# Tuning a minibinder against S100-A3

The target is S100-A3 from Sorex shrews, a member of the S100 family of EF-hand proteins. The site lies across its central and C-terminal helices and the adjoining loops, a surface that mixes aliphatic, aromatic and charged side chains.

Target sequence: MTRPLEKAVAAIVCTFQEYAGRCGDKHKLCQSELKELLQKELPTLGPTELRECDYNKFMSALDTNKDCEVDFMEFMRAVACLCVYCHEYLKGCPTEPPCGQ

The binder is a helical miniprotein of 93 residues, with this starting sequence: SKWEEKFKNLLRKAWLLFMLLIMLDEGGSEEDLERLAEALGKMAEEHIDKNSKAYKIIMKYVAKIIEAIKNGASKEEIKKLMRETIRERAKNQ

Structure prediction before any mutation:
Amino acid sequence: MTRPLEKAVAAIVCTFQEYAGRCGDKHKLCQSELKELLQKELPTLGPTELRECDYNKFMSALDTNKDCEVDFMEFMRAVACLCVYCHEYLKGCPTEPPCGQ
Amino acid sequence: SKWEEKFKNLLRKAWLLFMLLIMLDEGGSEEDLERLAEALGKMAEEHIDKNSKAYKIIMKYVAKIIEAIKNGASKEEIKKLMRETIRERAKNQ
């Protein structure tokens, strides 16, 4: 029986690899790949008030080494920030177990 | 379920806050910052119980953030308001 955290790690790594390398570097995400990943794998977040220029700024923020692509470390920083914000919102909240995991 | 919907709302809030912080760091326009702050307020109106303390806190701080943006507040002042929103929400749970 695979534990939820093991599933989460596999999901993050496998999702990145699935979208990386369709064009350009096999191990990095270009802007179109990042956009597709967000739209398909995080549907709760989009469709939002985001425009093409918003995605450009998001990409720019993640691309810390300024090579116009997002490597796995840069992607993981975004994931970590999201997790931190979610954790901060859950503080002091009486928790119910997440359904269906 | 009730928990699943709460978690989705939490993800929406975290995402909008994250995008707002990115726009502050990347030099987003005043209009872009206002649009994202208004999106946070709209999300609260649509998905959070209007009688809850959480709703009242979020709407108070959204108004403060928009006013600060219009008055030319620094990035650090706006980030402080965002952190206060999170802190007050956690305290009043």

Every structure and every effect on binding described here is predicted by computation, not measured. Each variant is built on the reference, meaning the best design so far, and is compared with it. Substitutions carry forward only when a variant becomes the new reference.

## The charged edge of the site

The first variant places D32N in binder helix 2, and its predicted affinity is lower than that of the starting design. D32 forms a salt bridge with target R51 while lying near the like charge of target D54. Asparagine keeps the shape but removes the charge. The variant cannot be placed reliably on the target, so blaming the missing bridge is only a guess.

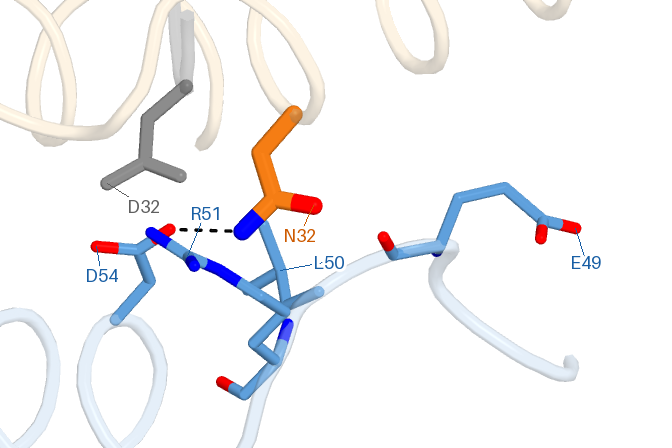
D32N beside target E49, L50, R51 and D54, with the old side chain in gray, the new one in orange and target residues in blue. Here and below, any dashes link polar atoms that lie close in one sampled model; the description keeps to bonds found in a majority of the models.

M23K, in binder helix 1, also lowers predicted affinity. The methionine rests against target D54 and K57. A lysine could in principle pair with the first, but it might be repelled by the second and is costly to shield from water. The modelled complex is again too uncertain to test that explanation.

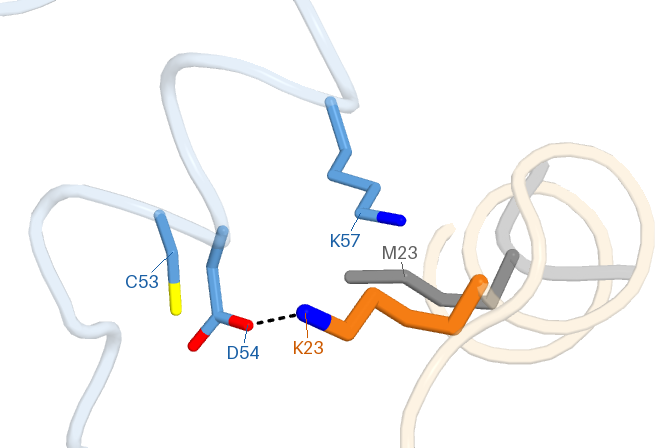
M23K with target C53, D54 and K57.

With K42T in helix 2, predicted affinity is about the same. The lysine only grazes target E49, and threonine has no lasting contact. Elsewhere, binder F18 picks up target L82, while binder E26 loses its hydrogen bond to target S60. Position 42 appears to contribute little.

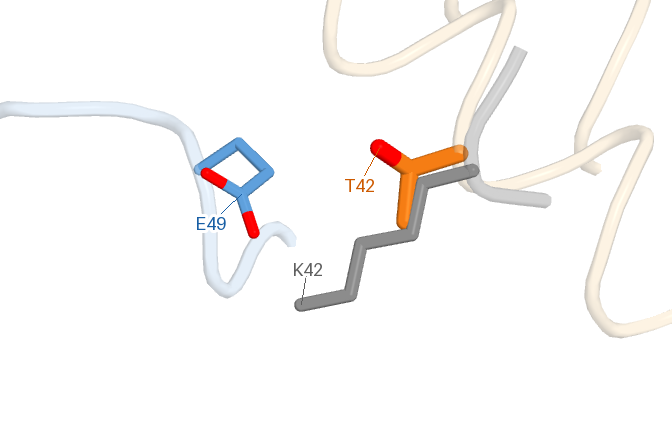
K42T with target E49.

## Around target Y89

A90S, in helix 4, leaves predicted affinity essentially unchanged. The alanine just brushes target E88 and G92, and serine finds no steady partner. A small side chain at the rim probably has little to lose, and the starting design remains the reference.

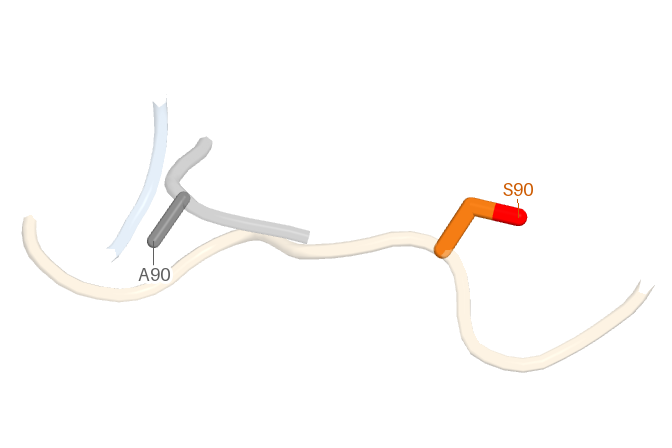
A90S, with the old binder laid onto the new pose and no target residue near enough to draw.

K13E, in helix 1, gives a much higher predicted affinity and becomes the reference. Lysine simply lies against target Y89, whereas glutamate keeps that packing and adds a hydrogen bond. A carboxylate is a good acceptor for a tyrosine hydroxyl, which plausibly explains the gain. Binder Q93 also acquires a hydrogen bond to the backbone of target Y89. The improvement comes even though binder L21 eases away from target Y85 and binder D32 loses its bridge to target R51, so that bridge seems dispensable here.

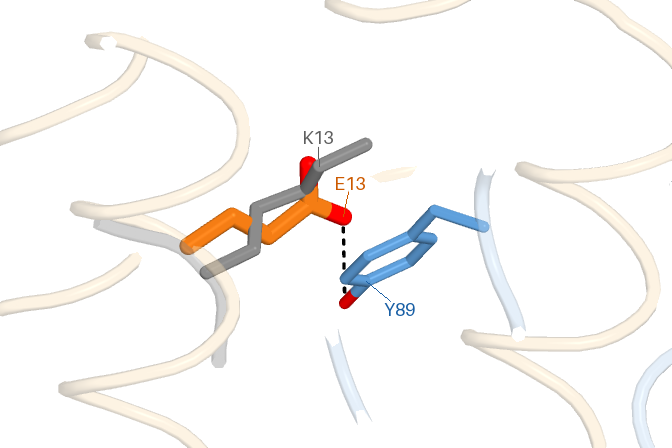
K13E with target Y89.

## The hydrophobic face of helix 1

Predicted affinity holds steady with W15F. The tryptophan reaches target L38, L45, L50 and F58. The smaller phenylalanine keeps L45 and L50 and finds target L82, while binder I22 gains contact with target K57. This nonpolar pocket seems able to accommodate either aromatic ring. The reference keeps W15.

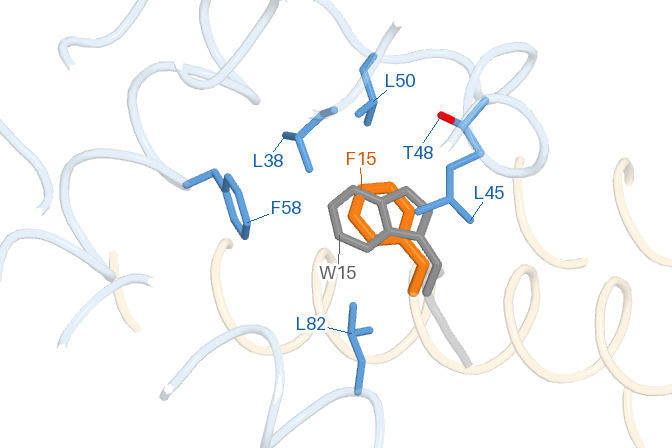
W15F among target L38, L45, T48, L50, F58 and L82.

For F7I, predicted affinity is lower. The phenylalanine sits against target C86, but the shorter, branched isoleucine makes no consistent contact. Binder L11 shifts from target L45 to C86, and binder L16 meets target T48. The ring's reach may matter both for its own contact and for the packing of its neighbours.

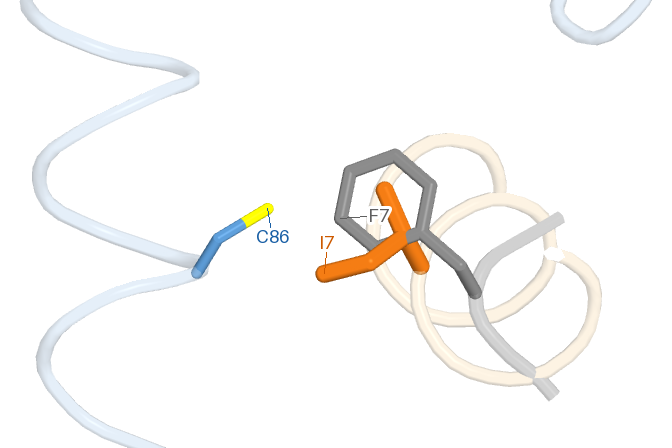
F7I with target C86.

I22L makes no appreciable difference to predicted affinity. Leucine retains the contacts with target F58 and A61 and adds target L62, which binder F18 now touches too. Salt bridges appear from binder E26 to target K66 and from binder D32 to target K57. Against this, binder L11, W15 and M23 lose target L45, L50 and D54, respectively. The changes may cancel, and I22 stays.

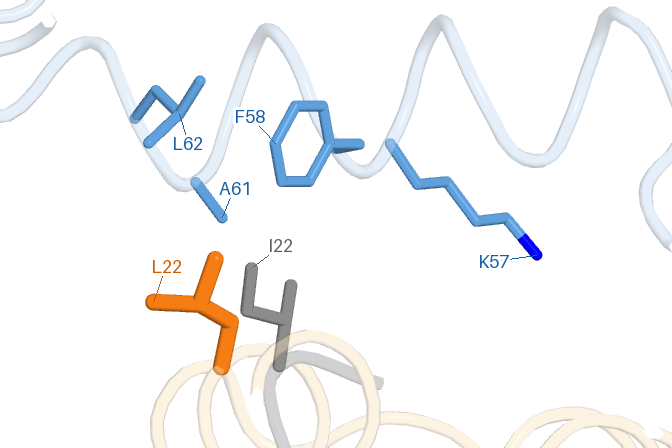
I22L with target K57, F58, A61 and L62.

## Along the target's C-terminal helix

The next variant combines E13F, M23T, A90Y and Q93L, and predicted affinity falls. F13 loses hold of target Y89, and T23 keeps target K57 but not D54. Y90 lies against target E88, Y89 and K91 and hydrogen-bonds to the E88 backbone. L93 trades a backbone hydrogen bond for packing with target Y89 and C93. Although binder R89 now bonds to target Y89, the new contacts apparently fail to repay those lost. No single substitution can be assigned the blame.

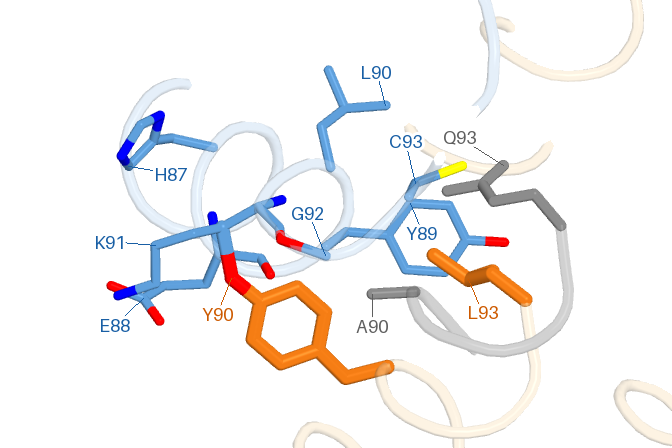
A90Y and Q93L beside the target stretch from H87 to C93.

Shortening a helix 4 side chain with I86V yields about the same predicted affinity. Valine still meets target Y89 and also touches target Y85 and E88, while binder W3 loses target L90. Either branched side chain seems adequate, and touching more residues brings no evident benefit. The reference keeps I86.

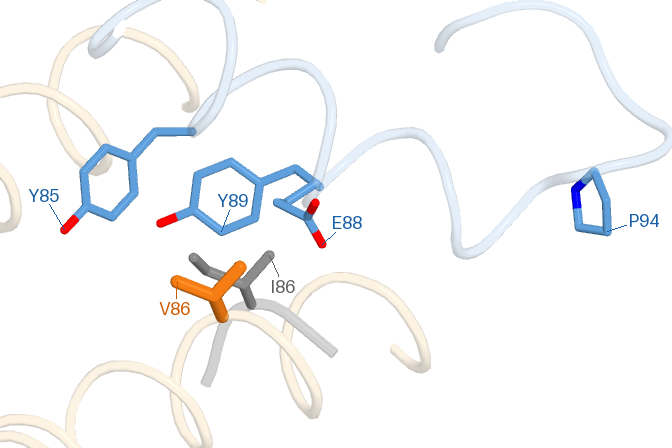
I86V with target Y85, E88, Y89 and P94.

Predicted affinity is higher with L21E, in helix 1, and this variant becomes the reference. Leucine makes only glancing contact with target Y85, whereas glutamate hydrogen-bonds to it. Binder W3 again loses target L90. The likely lesson echoes position 13: a tyrosine has a polar tip as well as a ring, and an acceptor can suit it better than a loosely placed hydrophobic group.

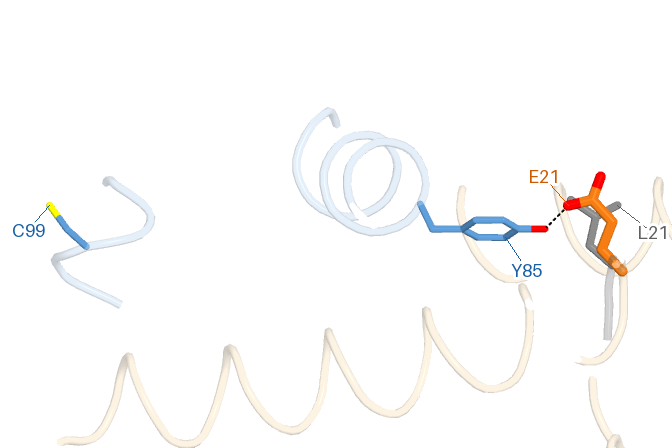
L21E with target Y85 and C99.

Together, E13Y, W15L, F18I and Q93V make predicted affinity much lower. Y13 touches target Y89 without the hydrogen bond, and V93 loses the bond to that residue's backbone. L15 keeps target L45 but gives up L50 and F58, while I18 keeps target C81 and Y85 but gives up F58 and A78. Both now touch target L82, and binder L11 loses target L45. Thinner core packing and missing hydrogen bonds probably both contribute, though their shares cannot be separated.

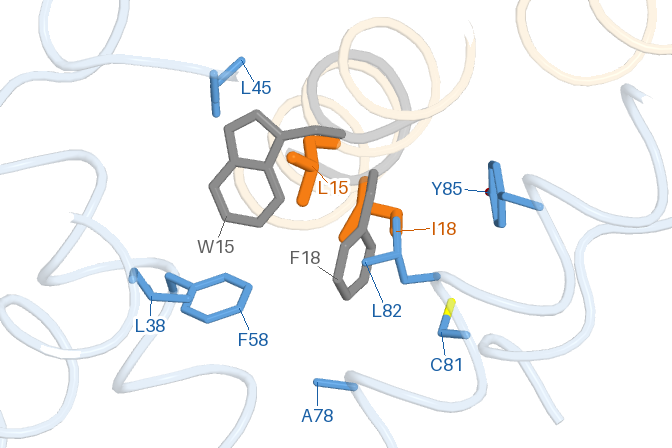
F18I and W15L among target L38, L45, F58, A78, C81, L82 and Y85.

## Helices 1 and 2 across the site

A variant carrying K2P, W3Y, L10I and L36W has higher predicted affinity, and all four pass into the new reference. In helix 2, L36 scarcely reaches target L50, whereas W36 lies against target L50 and D54 and hydrogen-bonds to D54. I10 keeps target Y89 and exchanges target L90 for C86. Position 2 has no stable contact before or after, and Y3 drops the contacts W3 has with target P98 and C99.

Among the surrounding shifts, binder A14 gains target C86 and binder F18 loses target F58. W36 is an appealing explanation, since an indole offers both a broad surface and a hydrogen-bond donor, but no variant tests it alone.

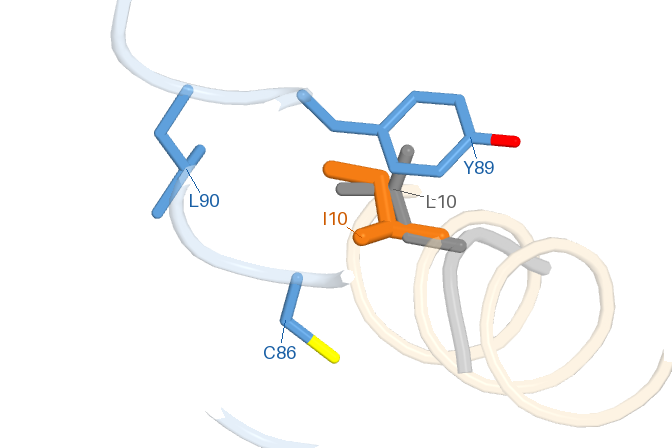
L10I with target C86, Y89 and L90.

I22H sends predicted affinity far lower. Isoleucine fits against target K57, F58 and A61. Histidine leaves K57 and F58 and settles against target A61 and L62, hydrogen-bonding to their backbone. Binder E26 loses its contacts with target K57 and S60, although binder D32 gains a salt bridge to K57. Since leucine is tolerated here, the position seems to need an aliphatic side chain, and new hydrogen bonds do not make up for a polar ring.

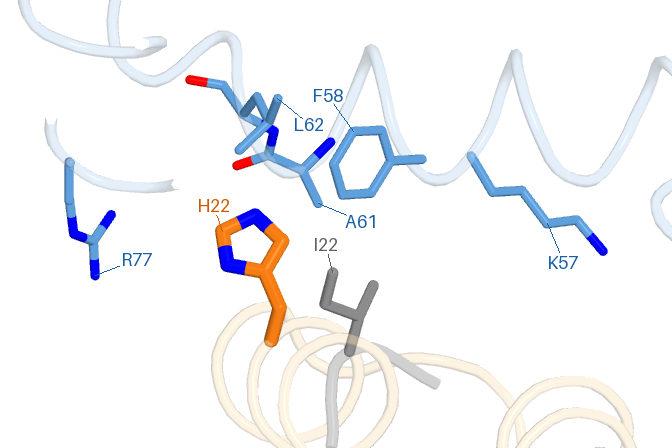
I22H with target K57, F58, A61, L62 and R77.

With R12F, predicted affinity drops. Arginine lies along target T44, while phenylalanine turns to target L45 and P47. At the same time, binder K8 loses T44 and binder L11 loses L45. The ring may be displacing useful contacts, a reminder to check a residue's neighbours when adding hydrophobic bulk.

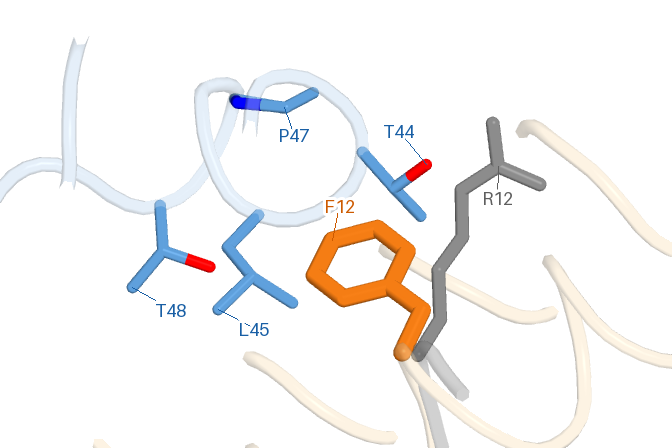
R12F with target T44, L45, P47 and T48.

Predicted affinity is much lower when L11A, E13S, M19V and E21K are combined. A11 hardly reaches the surface that leucine covers at target T44, L45 and L82, and V19 retains only a trace of methionine's contact with target F58. S13 touches target Y89 without bonding to it, and K21 loses the hydrogen bond to target Y85. The loss fits the earlier value of both glutamates, but reduced nonpolar packing could matter as much.

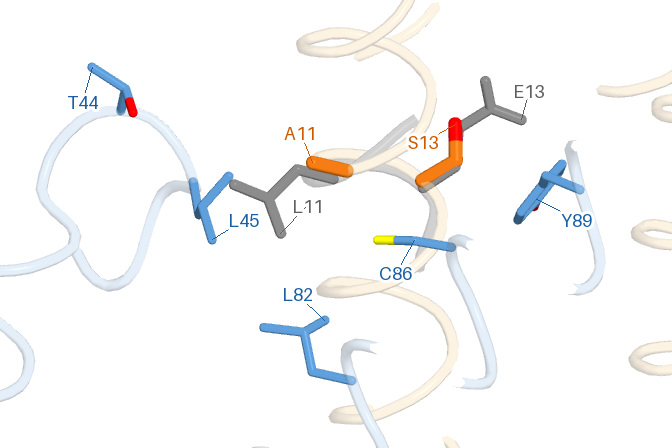
L11A and E13S with target T44, L45, L82, C86 and Y89.

Reversing a charge in helix 2 with R35E lowers predicted affinity. Arginine forms a salt bridge with target D54 and lies against target R51 despite their like charges. Glutamate bridges to R51 instead, as does binder D32, while binder I22 loses target K57. Arginine's packing and its bridge to D54 may be worth more than relief from the apparent repulsion.

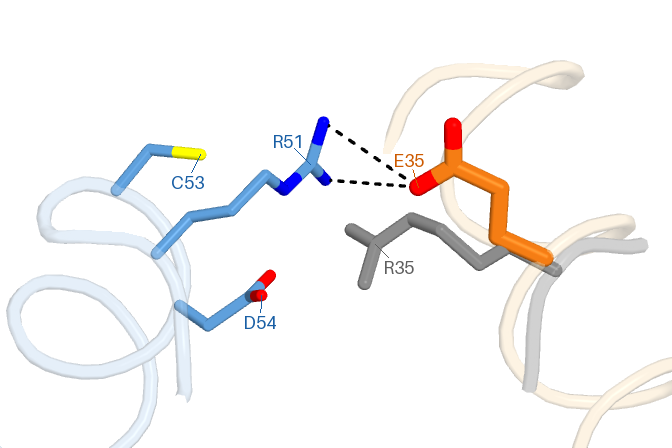
R35E with target R51, C53 and D54.

## The whole interface

The best design overall carries K2P, W3Y, L10I, K13E, L21E and L36W. Its predicted affinity is much higher than that of the starting design, and its interface is modelled with confidence.

Final sequence: SPYEEKFKNILREAWLLFMLEIMLDEGGSEEDLERWAEALGKMAEEHIDKNSKAYKIIMKYVAKIIEAIKNGASKEEIKKLMRETIRERAKNQ

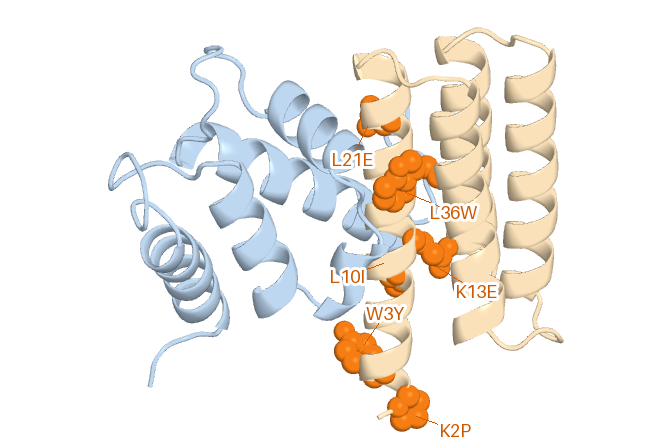
The final complex, with the target in pale blue, the binder in pale orange and side chains that differ from the start as orange spheres.

The predictions favor a binder whose first helix presents a well-filled hydrophobic face. Binder F7 reaches target C86, and L11, W15, F18, M19 and I22 cover the surface around target L45, F58, A61, C81 and L82. Position 15 accepts tryptophan or phenylalanine, and position 22 isoleucine or leucine. Beside this face, the clearest gains come from glutamates at binder positions 13 and 21, which hydrogen-bond to target Y89 and Y85.

On the flanks, the predictions favor arginine at binder position 35 facing target D54 and, less certainly, tryptophan at 36. Isoleucine or valine serves at binder position 86, and Q93 supplies a hydrogen bond to the target backbone. They disfavor histidine at 22, isoleucine at 7, phenylalanine at 12, glutamate at 35 and, with less structural support, lysine at 23 and asparagine at 32. Combinations that shrink the hydrophobic face while giving up hydrogen bonds to the target's tyrosines are predicted to be especially costly.